# Single substitutions in a minibinder against bacterial ribulose-phosphate 3-epimerase

The target is a bacterial ribulose-phosphate 3-epimerase, an enzyme of the pentose phosphate pathway. The binding site combines a largely hydrophobic helix near its N-terminus, neighboring loops and the C-terminal end of the chain. The binder is an 83-residue minibinder with two helices. All structures here are computed, and every effect on binding is a prediction drawn from them rather than a measurement.

Target sequence: MTSRKDGFVSFIFNKIFIMTFLIAPSLLSADMTRLGDEIEAVMAAGADMIHFDVMDNHYVPNLTLGPFVCQHIIERFPDLIVDVHLMVNPVDELITQFAKAGAKRISIHPDSTIHLDRSLALIRELGSQAGLVLNPATSPDCIQWCLKRLDFVLVMTVNPGFAGQTLIPQVIDKIAMIHERYPTLPISVDGGVTAHNIQKLAQAGATHFVAGSAIFADKDYKKSITAMRTQLSAL

Starting binder sequence: SKEALKKFDKNMEKQYEIISAFMDEEHKEYVEDEIEELGGKATDKDYKEWAELRKELYKRLDKVHDKYKERRLKDLLEAIKNQ

Co-folded model of the target and the binder:
Amino acid sequence: MTSRKDGFVSFIFNKIFIMTFLIAPSLLSADMTRLGDEIEAVMAAGADMIHFDVMDNHYVPNLTLGPFVCQHIIERFPDLIVDVHLMVNPVDELITQFAKAGAKRISIHPDSTIHLDRSLALIRELGSQAGLVLNPATSPDCIQWCLKRLDFVLVMTVNPGFAGQTLIPQVIDKIAMIHERYPTLPISVDGGVTAHNIQKLAQAGATHFVAGSAIFADKDYKKSITAMRTQLSAL
Amino acid sequence: SKEALKKFDKNMEKQYEIISAFMDEEHKEYVEDEIEELGGKATDKDYKEWAELRKELYKRLDKVHDKYKERRLKDLLEAIKNQ
């Protein structure tokens, strides 16, 4: 009885919290030879969490960082929210490894598993927030069948695999469609996010913004993040 | 500007309406599930307890919304100052 009530209250307020504007620098654009110092600097500059891109050279033609790097990050920064994006196939074993490493948020692609419902349930069973990733051409139709499994959706505004790409403008219409249909489902966006386009993304319904080179390319991370906050403040 | 503040207030009220509608629907489903768990034999005391839960949810929602609104207003005023 009490645990059902507590679960219900927690679910409600997770949705409310996630609806605030959040900025998540993508480590893909950081200096990997100084990763700990980069995280410290960007968080001091006003970021809300970090975005951790995992690529296996099967799902995308690139290879990045694994769970022991994530574990070392969390050991150094125990209060840091790490937002893990799994671009891997198969996905379930890495869900387990990243959740055990301490990743707070884990998002997966629907085509990385033939058992999407089970893979999303695994994320939540391990205590992480579960996200569904939609590539630019991926239909949002499956959201309706897994909505109770989801804490958020991640809408890719570029094709996954590489940093520094330009946002694909028609995906903004997909963001708006998702927000209209699921107004309490938090929407994260990743790909070509800048201070120049962040307001349009927010107007479409996005509340969580993954940005890589727009933050890390200029060595003044506070200036870059402040520029994004300024654009969001008009909403 | 005065127009920017009016738009901000309107947007914050709209967000509150969306969240509160969501919360009311989820509370309704929670109560329906609890009644089913009791075999349809809910008492007046049960209904009073569920009504008190709803009041506590709204009290907490108001706190969270006010804190978020304050953060957003601070960001807006800072942006205006730096123009």

The target's N-terminal helix presents Phe8, Phe11, Ile12, Phe13, Ile16 and Met19, with the basic Arg4 and Lys5 at one end. In the starting model, Ile19, Phe22, Met23, Glu26 and Tyr30 of the binder's first helix lie along this surface, as do Leu53, Leu57, Arg60, Leu61 and Val64 of the second. Farther along, binder Tyr68, Arg72 and Leu76 reach the target's Thr20–Phe21 loop and C-terminal residues. Each mutant carries one substitution and is compared with the best design so far.

## A21L

Relative to the starting design, the predicted outcome for A21L is a large loss of binding. Binder Ala21, in the first helix, has no stable contact with the target, and the leucine mutant yields no reliable model of the complex. The contacts do not explain this result, though the larger side chain might disturb the binder's own packing. The starting design is retained.

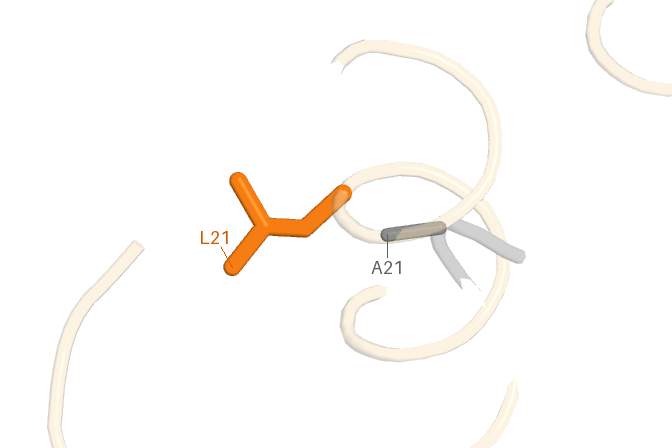
Close-up of A21L laid onto the earlier design's pose, with the old side chain in gray and the new one in orange; target residues, blue in these close-ups, are too distant to be drawn here. These views use one predicted model apiece and draw its polar contacts as dashes; the description keeps to bonds found in a majority of the models.

## V64D

Carrying V64D, the binder is expected to attach to the target more firmly. Binder Val64, in the second helix, rests against target Ile16, whereas the aspartate only grazes target Phe13. Elsewhere, binder Gln15 gains a hydrogen bond to the backbone of target Met19, and binder Phe22 loses contact with target Thr184. Binder Arg71 gives up both a salt bridge with target Asp48 and its closeness to the like-charged target Arg229.

Aspartate is not an obvious match for a hydrophobic surface, so the benefit probably comes indirectly, from a small shift in how the binder sits. The V64D mutant becomes the best design so far.

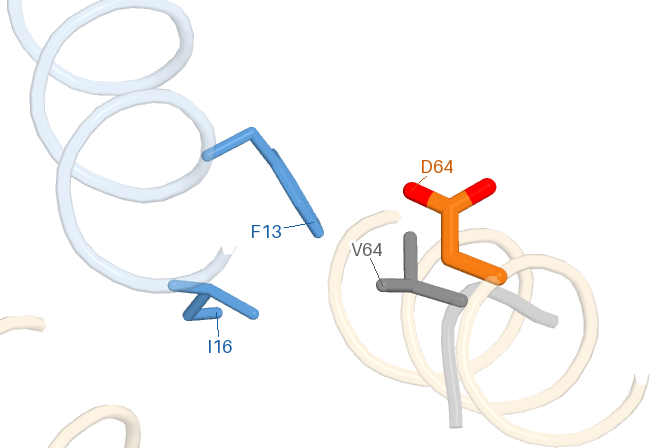
Close-up of V64D with target Phe13 and Ile16.

## I19M

For I19M, the prediction is improved binding relative to the best design so far. Isoleucine and methionine at this first-helix position both lie against target Ile16 and Met19. In the mutant, binder Ile18 also reaches target Thr184, and binder Glu29 forms a salt bridge with target Lys148. Methionine is unbranched and flexible, which may let it follow the same hydrophobic surface more closely while its neighbors settle. I19M is carried forward with V64D.

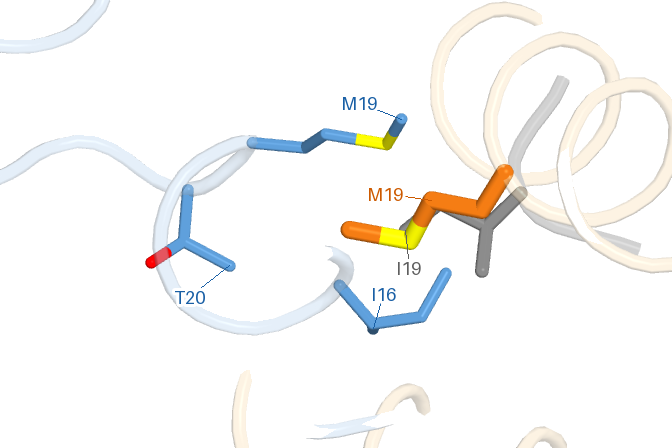
Close-up of I19M with target Ile16, Met19 and Thr20.

## R72K

What R72K is predicted to do to binding is weaken it severely. Binder Arg72, in the second helix, lies against target Phe21 and hydrogen-bonds to the backbone of target Leu232, Ser233 and Leu235. With lysine, no dependable binding pose emerges. Lysine keeps the positive charge but lacks the broad, flat guanidinium group that can serve several backbone carbonyls at once. Hydrogen-bond geometry therefore seems to matter more here than charge alone, and arginine is kept.

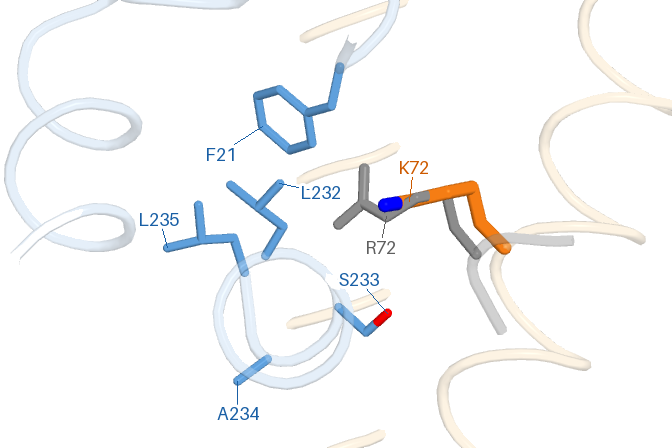
Close-up of R72K with target Phe21, Leu232, Ser233, Ala234 and Leu235.

## N11Q

The N11Q mutant shows poorer predicted binding. Binder Asn11, in the first helix, hydrogen-bonds to the backbone of target Ala234 and sits against target Leu235. Glutamine loses that bond and only brushes Leu235. Binder Arg72 also loses its bonds to target Ser233 and Leu235, and binder Leu76 separates from target Ala234. The amide is the same but sits one carbon farther out, suggesting that the target's C-terminus is held best by a side chain of asparagine's length. The substitution is dropped.

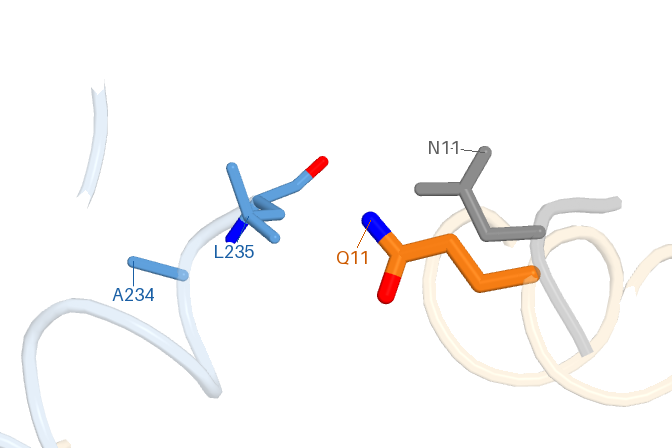
Close-up of N11Q with target Ala234 and Leu235.

## M12L

Against the best design so far, the computed outcome for M12L is a loss of binding. Binder Met12, in the first helix, makes marginal contact with target Leu235, and the shorter, branched leucine has no consistent target contact. Binder Ala79 gains contact with target Thr230, but binder Arg71 again approaches target Arg229. Repulsion between these arginines may contribute, although such modest changes give no firm explanation. Methionine stays.

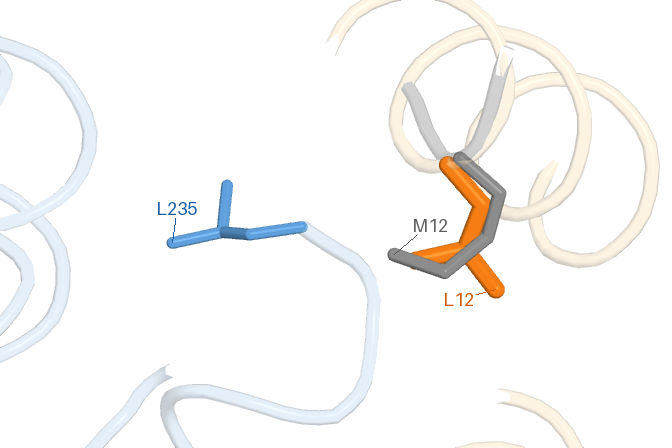
Close-up of M12L with target Leu235.

## L61Y

With L61Y, the binder is expected to hold the target far less firmly. Binder Leu61, in the second helix, contacts target Ile16, and tyrosine contacts both Ile16 and Phe13. Binder Met23 and Leu57 gain contacts with target Ile16 and Phe8, respectively, and binder Arg71 recovers its salt bridge with target Asp48.

Along the first helix, however, binder Gln15 loses its hydrogen bond to target Met19, binder Phe22 parts from that same residue, and binder Ile18 leaves target Thr184. The bulky ring plausibly pushes the binder into a poorer seat, which the added contacts do not offset. Leucine is retained.

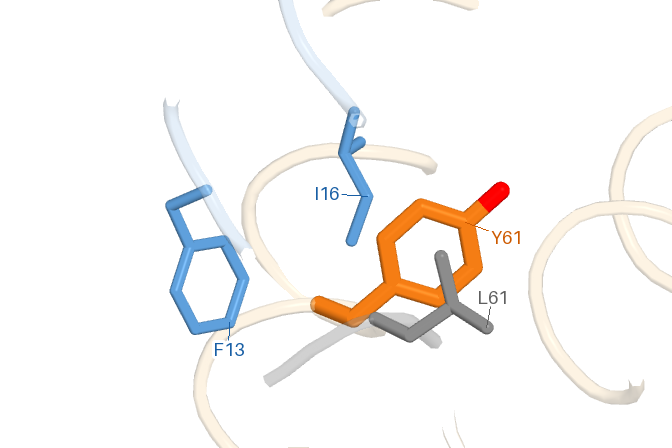
Close-up of L61Y with target Phe13 and Ile16.

## L57I

The prediction for L57I is weakened binding relative to the best design so far. Binder Leu57, in the second helix, nestles against target Val9 and Phe13. Isoleucine keeps Phe13 but exchanges Val9 for Phe8, while binder Glu37 comes into contact with target Arg4. The isomers are alike in size and hydrophobicity, so the likely difference is shape: isoleucine branches nearer the backbone and appears to fill this spot less well. L57I is not adopted.

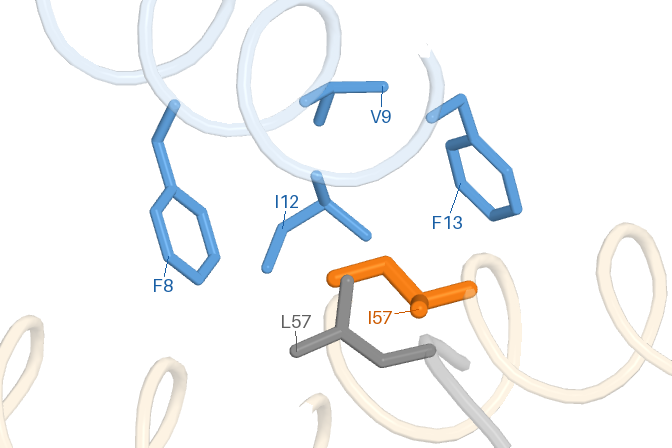
Close-up of L57I with target Phe8, Val9, Ile12 and Phe13.

## I18L

The modeled effect of I18L on binding is to strengthen it. Binder Ile18, in the first helix, touches target Thr184, whereas leucine lies against the adjacent Pro183 in the same loop. Binder Phe22 loses its contact with target Met19. The proline ring offers a nonpolar surface that may suit leucine's forked tip, and leucine's greater preference for helices could also help. I18L joins I19M and V64D in the best design so far.

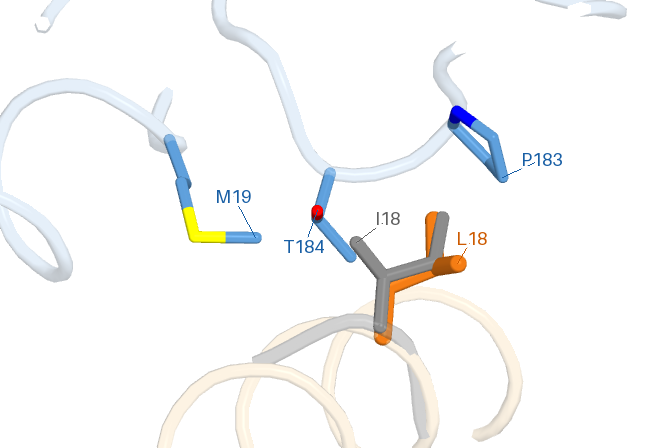
Close-up of I18L with target Met19, Pro183 and Thr184.

## D44K

The D44K mutant shows essentially unchanged predicted binding. Neither aspartate nor lysine at this second-helix position has a lasting contact with the target. Binder Met23 loses contact with target Ile12, without evident cost. The charge reversal is probably tolerated because it lies away from the interface, and it is not carried forward.

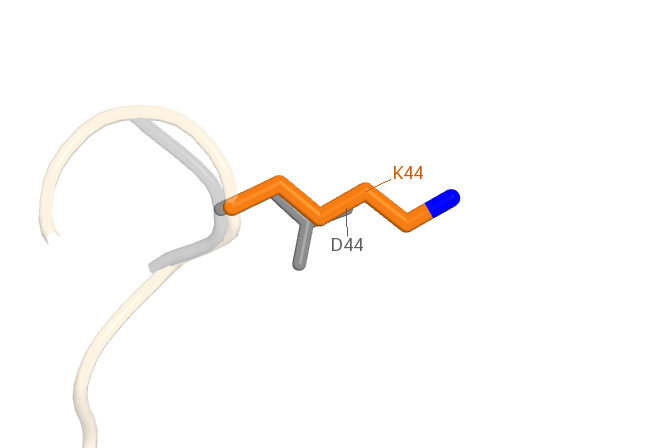
Close-up of D44K, with no target residue near enough to be drawn.

## H27F

Compared with the best design so far, H27F is predicted to bring neither gain nor loss. Binder His27, in the first helix, only skims target Phe8. Phenylalanine makes fuller contact with that ring, but binder Leu53 loses its own contact with it. One hydrophobic partner may simply be replacing another. Histidine remains.

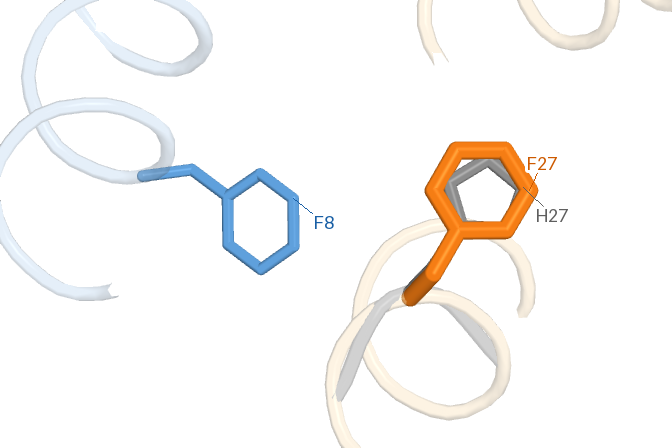
Close-up of H27F with target Phe8.

## R72M

Bearing R72M, the binder is expected to attach less firmly. Like arginine, methionine lies against target Phe21. It also contacts target Leu232 and Ser233, and its backbone hydrogen-bonds to Ser233, but its side chain cannot reproduce arginine's bonds to the target backbone. Binder Asn11 loses its hold on target Ala234 and Leu235, and binder Leu18 leaves target Pro183. Binder Arg71 pairs with target Asp48 while moving close to target Arg229.

The predicted loss is smaller than with lysine, perhaps because an uncharged chain can still pack here. Both mutants point to a role for the guanidinium group, and Arg72 is kept.

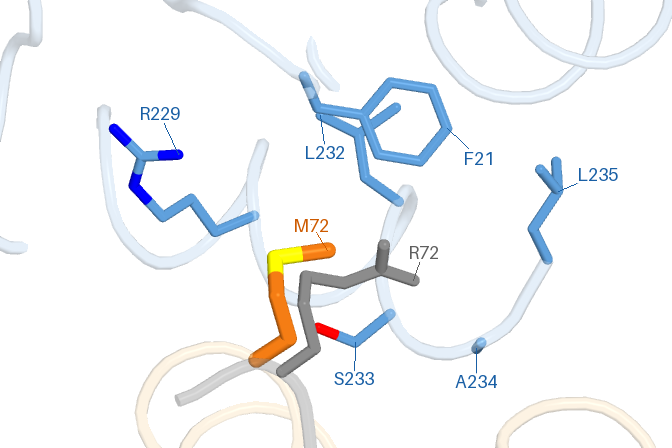
Close-up of R72M with target Phe21, Arg229, Leu232, Ser233, Ala234 and Leu235.

## I80L

For I80L, the computed result is binding about level with that of the best design so far. Binder position 80, near the end of the second helix, makes no persistent target contact with either side chain, and no other contacts change. A conservative exchange outside the interface would be expected to matter little. Ile80 is left in place.

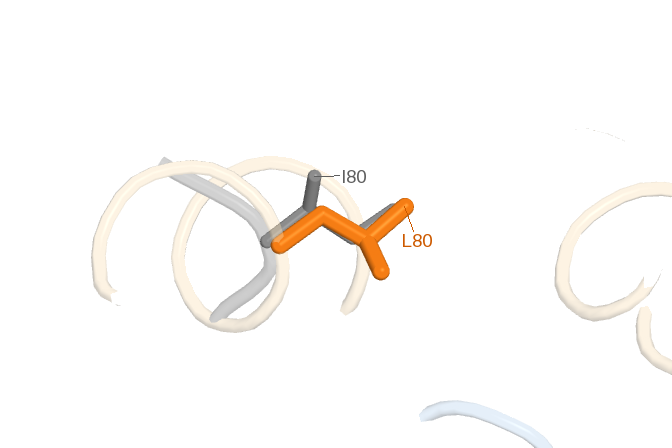
Close-up of I80L, with no target residue close enough to appear.

## E37D

E37D is predicted to leave binding much as it is. Binder Glu37, in the first helix, rests against target Arg4, and the shorter aspartate forms a salt bridge with it. Such a bridge at the edge of the site may be worth little because water competes for both charges. The substitution is not taken up.

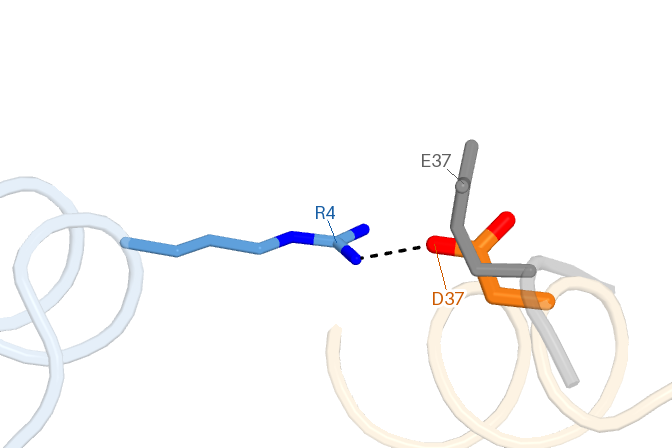
Close-up of E37D with target Arg4.

## L53R

The L53R mutant shows much poorer predicted binding. Binder Leu53, in the second helix, lies against target Lys5 and Phe8, and with arginine the complex cannot be modeled with confidence. The substitution replaces a nonpolar contact with a positive charge beside the target's own lysine, so both repulsion and lost packing are plausible causes. Leu53 is retained.

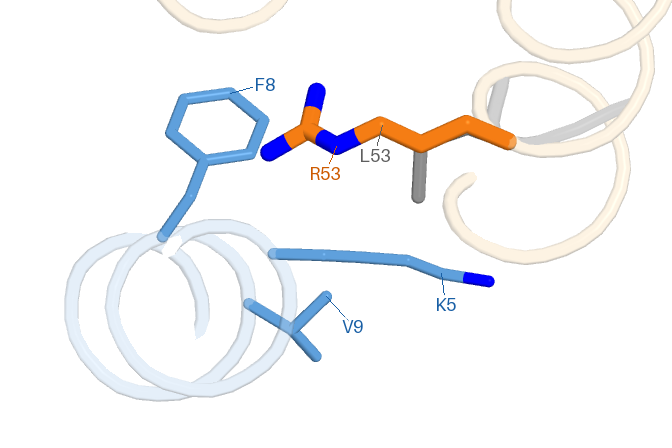
Close-up of L53R laid onto the earlier design's pose, with target Lys5, Phe8 and Val9.

## H27L

Set against the best design so far, the predicted outcome for H27L is a draw. Leucine makes closer contact with target Phe8 than binder His27 does, this time without displacing binder Leu53. Since neither leucine nor phenylalanine helps, extra hydrophobic contact from position 27 seems to add little, possibly because Phe8 is already well covered. Histidine is again kept.

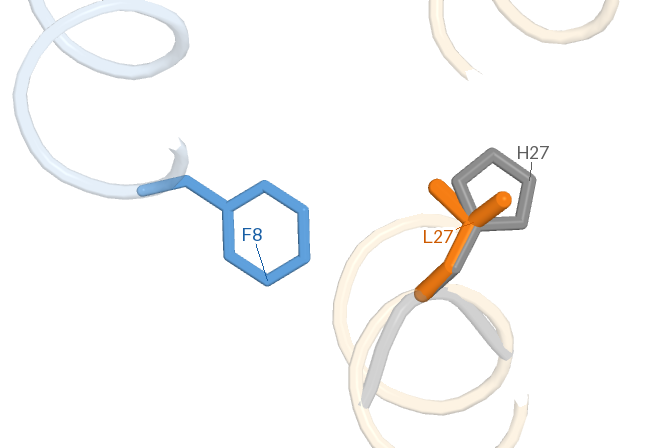
Close-up of H27L with target Phe8.

## N11Y

Carrying N11Y, the binder is expected to grip the target much less firmly. Tyrosine lies against target Phe21 and gives up the contacts of binder Asn11 with target Ala234 and Leu235. Binder Lys7 now touches Leu235, but binder Arg72 loses its hydrogen bonds to target Ser233 and Leu235, just as it does with N11Q. Both larger side chains thus appear to unsettle the polar network around the target's C-terminus. Asn11 stays.

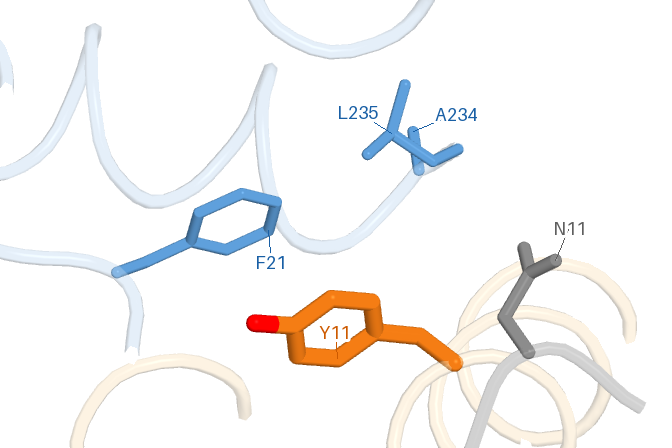
Close-up of N11Y with target Phe21, Ala234 and Leu235.

## L57A

For L57A, the prediction is greatly weakened binding relative to the best design so far. Alanine removes most of the side chain that binder Leu57 places against target Val9 and Phe13, and no convincing pose is obtained. Together with the milder loss for isoleucine, this suggests that the position needs both hydrophobic volume and leucine's shape. The substitution is discarded.

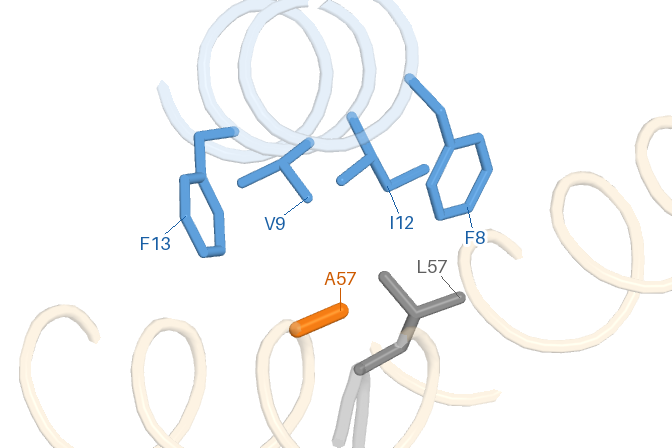
Close-up of L57A with target Phe8, Val9, Ile12 and Phe13.

## Final design

The best design overall is I18L/I19M/V64D. It is predicted to bind far better than the starting design, and its interface is modeled with confidence.

Final binder sequence: SKEALKKFDKNMEKQYELMSAFMDEEHKEYVEDEIEELGGKATDKDYKEWAELRKELYKRLDKDHDKYKERRLKDLLEAIKNQ

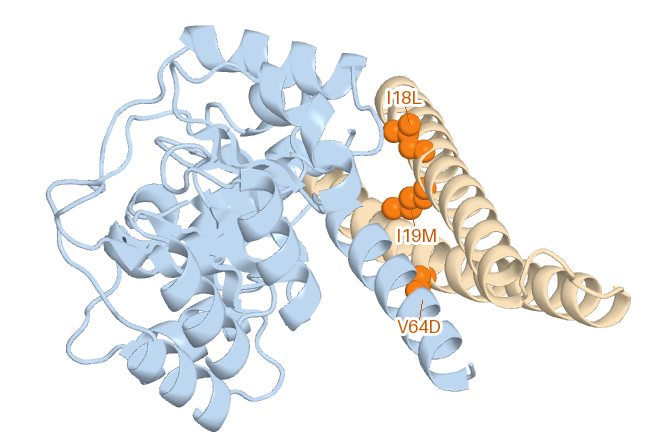
The whole final complex, with the target in pale blue, the binder in pale orange and the side chains that differ from the start as orange spheres.

## What the predictions favor for this target

Along the target's N-terminal helix, the predictions favor well-fitted aliphatic side chains on the binder: Leu53 against Lys5 and Phe8, Leu57 against Val9 and Phe13, Leu61 against Ile16, and Met19 against Ile16 and the target's own Met19. Binder Leu18 extends this surface to target Pro183. At binder position 64, aspartate is preferred to valine, apparently for indirect reasons.

At the target's C-terminus, they favor precisely placed hydrogen-bond donors. Binder Asn11 bonds to the backbone of target Ala234, and binder Arg72 to that of target Leu232, Ser233 and Leu235. Neither is matched by any replacement tried, however similar.

Other parts of the modeled interface are untested by substitution. Binder Phe22, Met23, Glu26 and Tyr30 together cover target Phe8, Phe11 and Ile12, while binder Gln15 and Tyr68 bond to the backbone of target Met19 and Phe21, respectively. Binder Glu34 and Glu56 pair with target Arg4 and Lys5.

On the binder, the predictions argue against a positive charge at position 53, a smaller or differently branched residue at 57, a bulky aromatic at 61 and larger side chains at 11. They also disfavor leucine at 12 and 21, although those positions have little or no target contact. The changes tried at 27, 37, 44 and 80 make little predicted difference. Overall, the models reward side-chain fit and intact hydrogen bonds to the target's backbone more than the mere addition of contacts.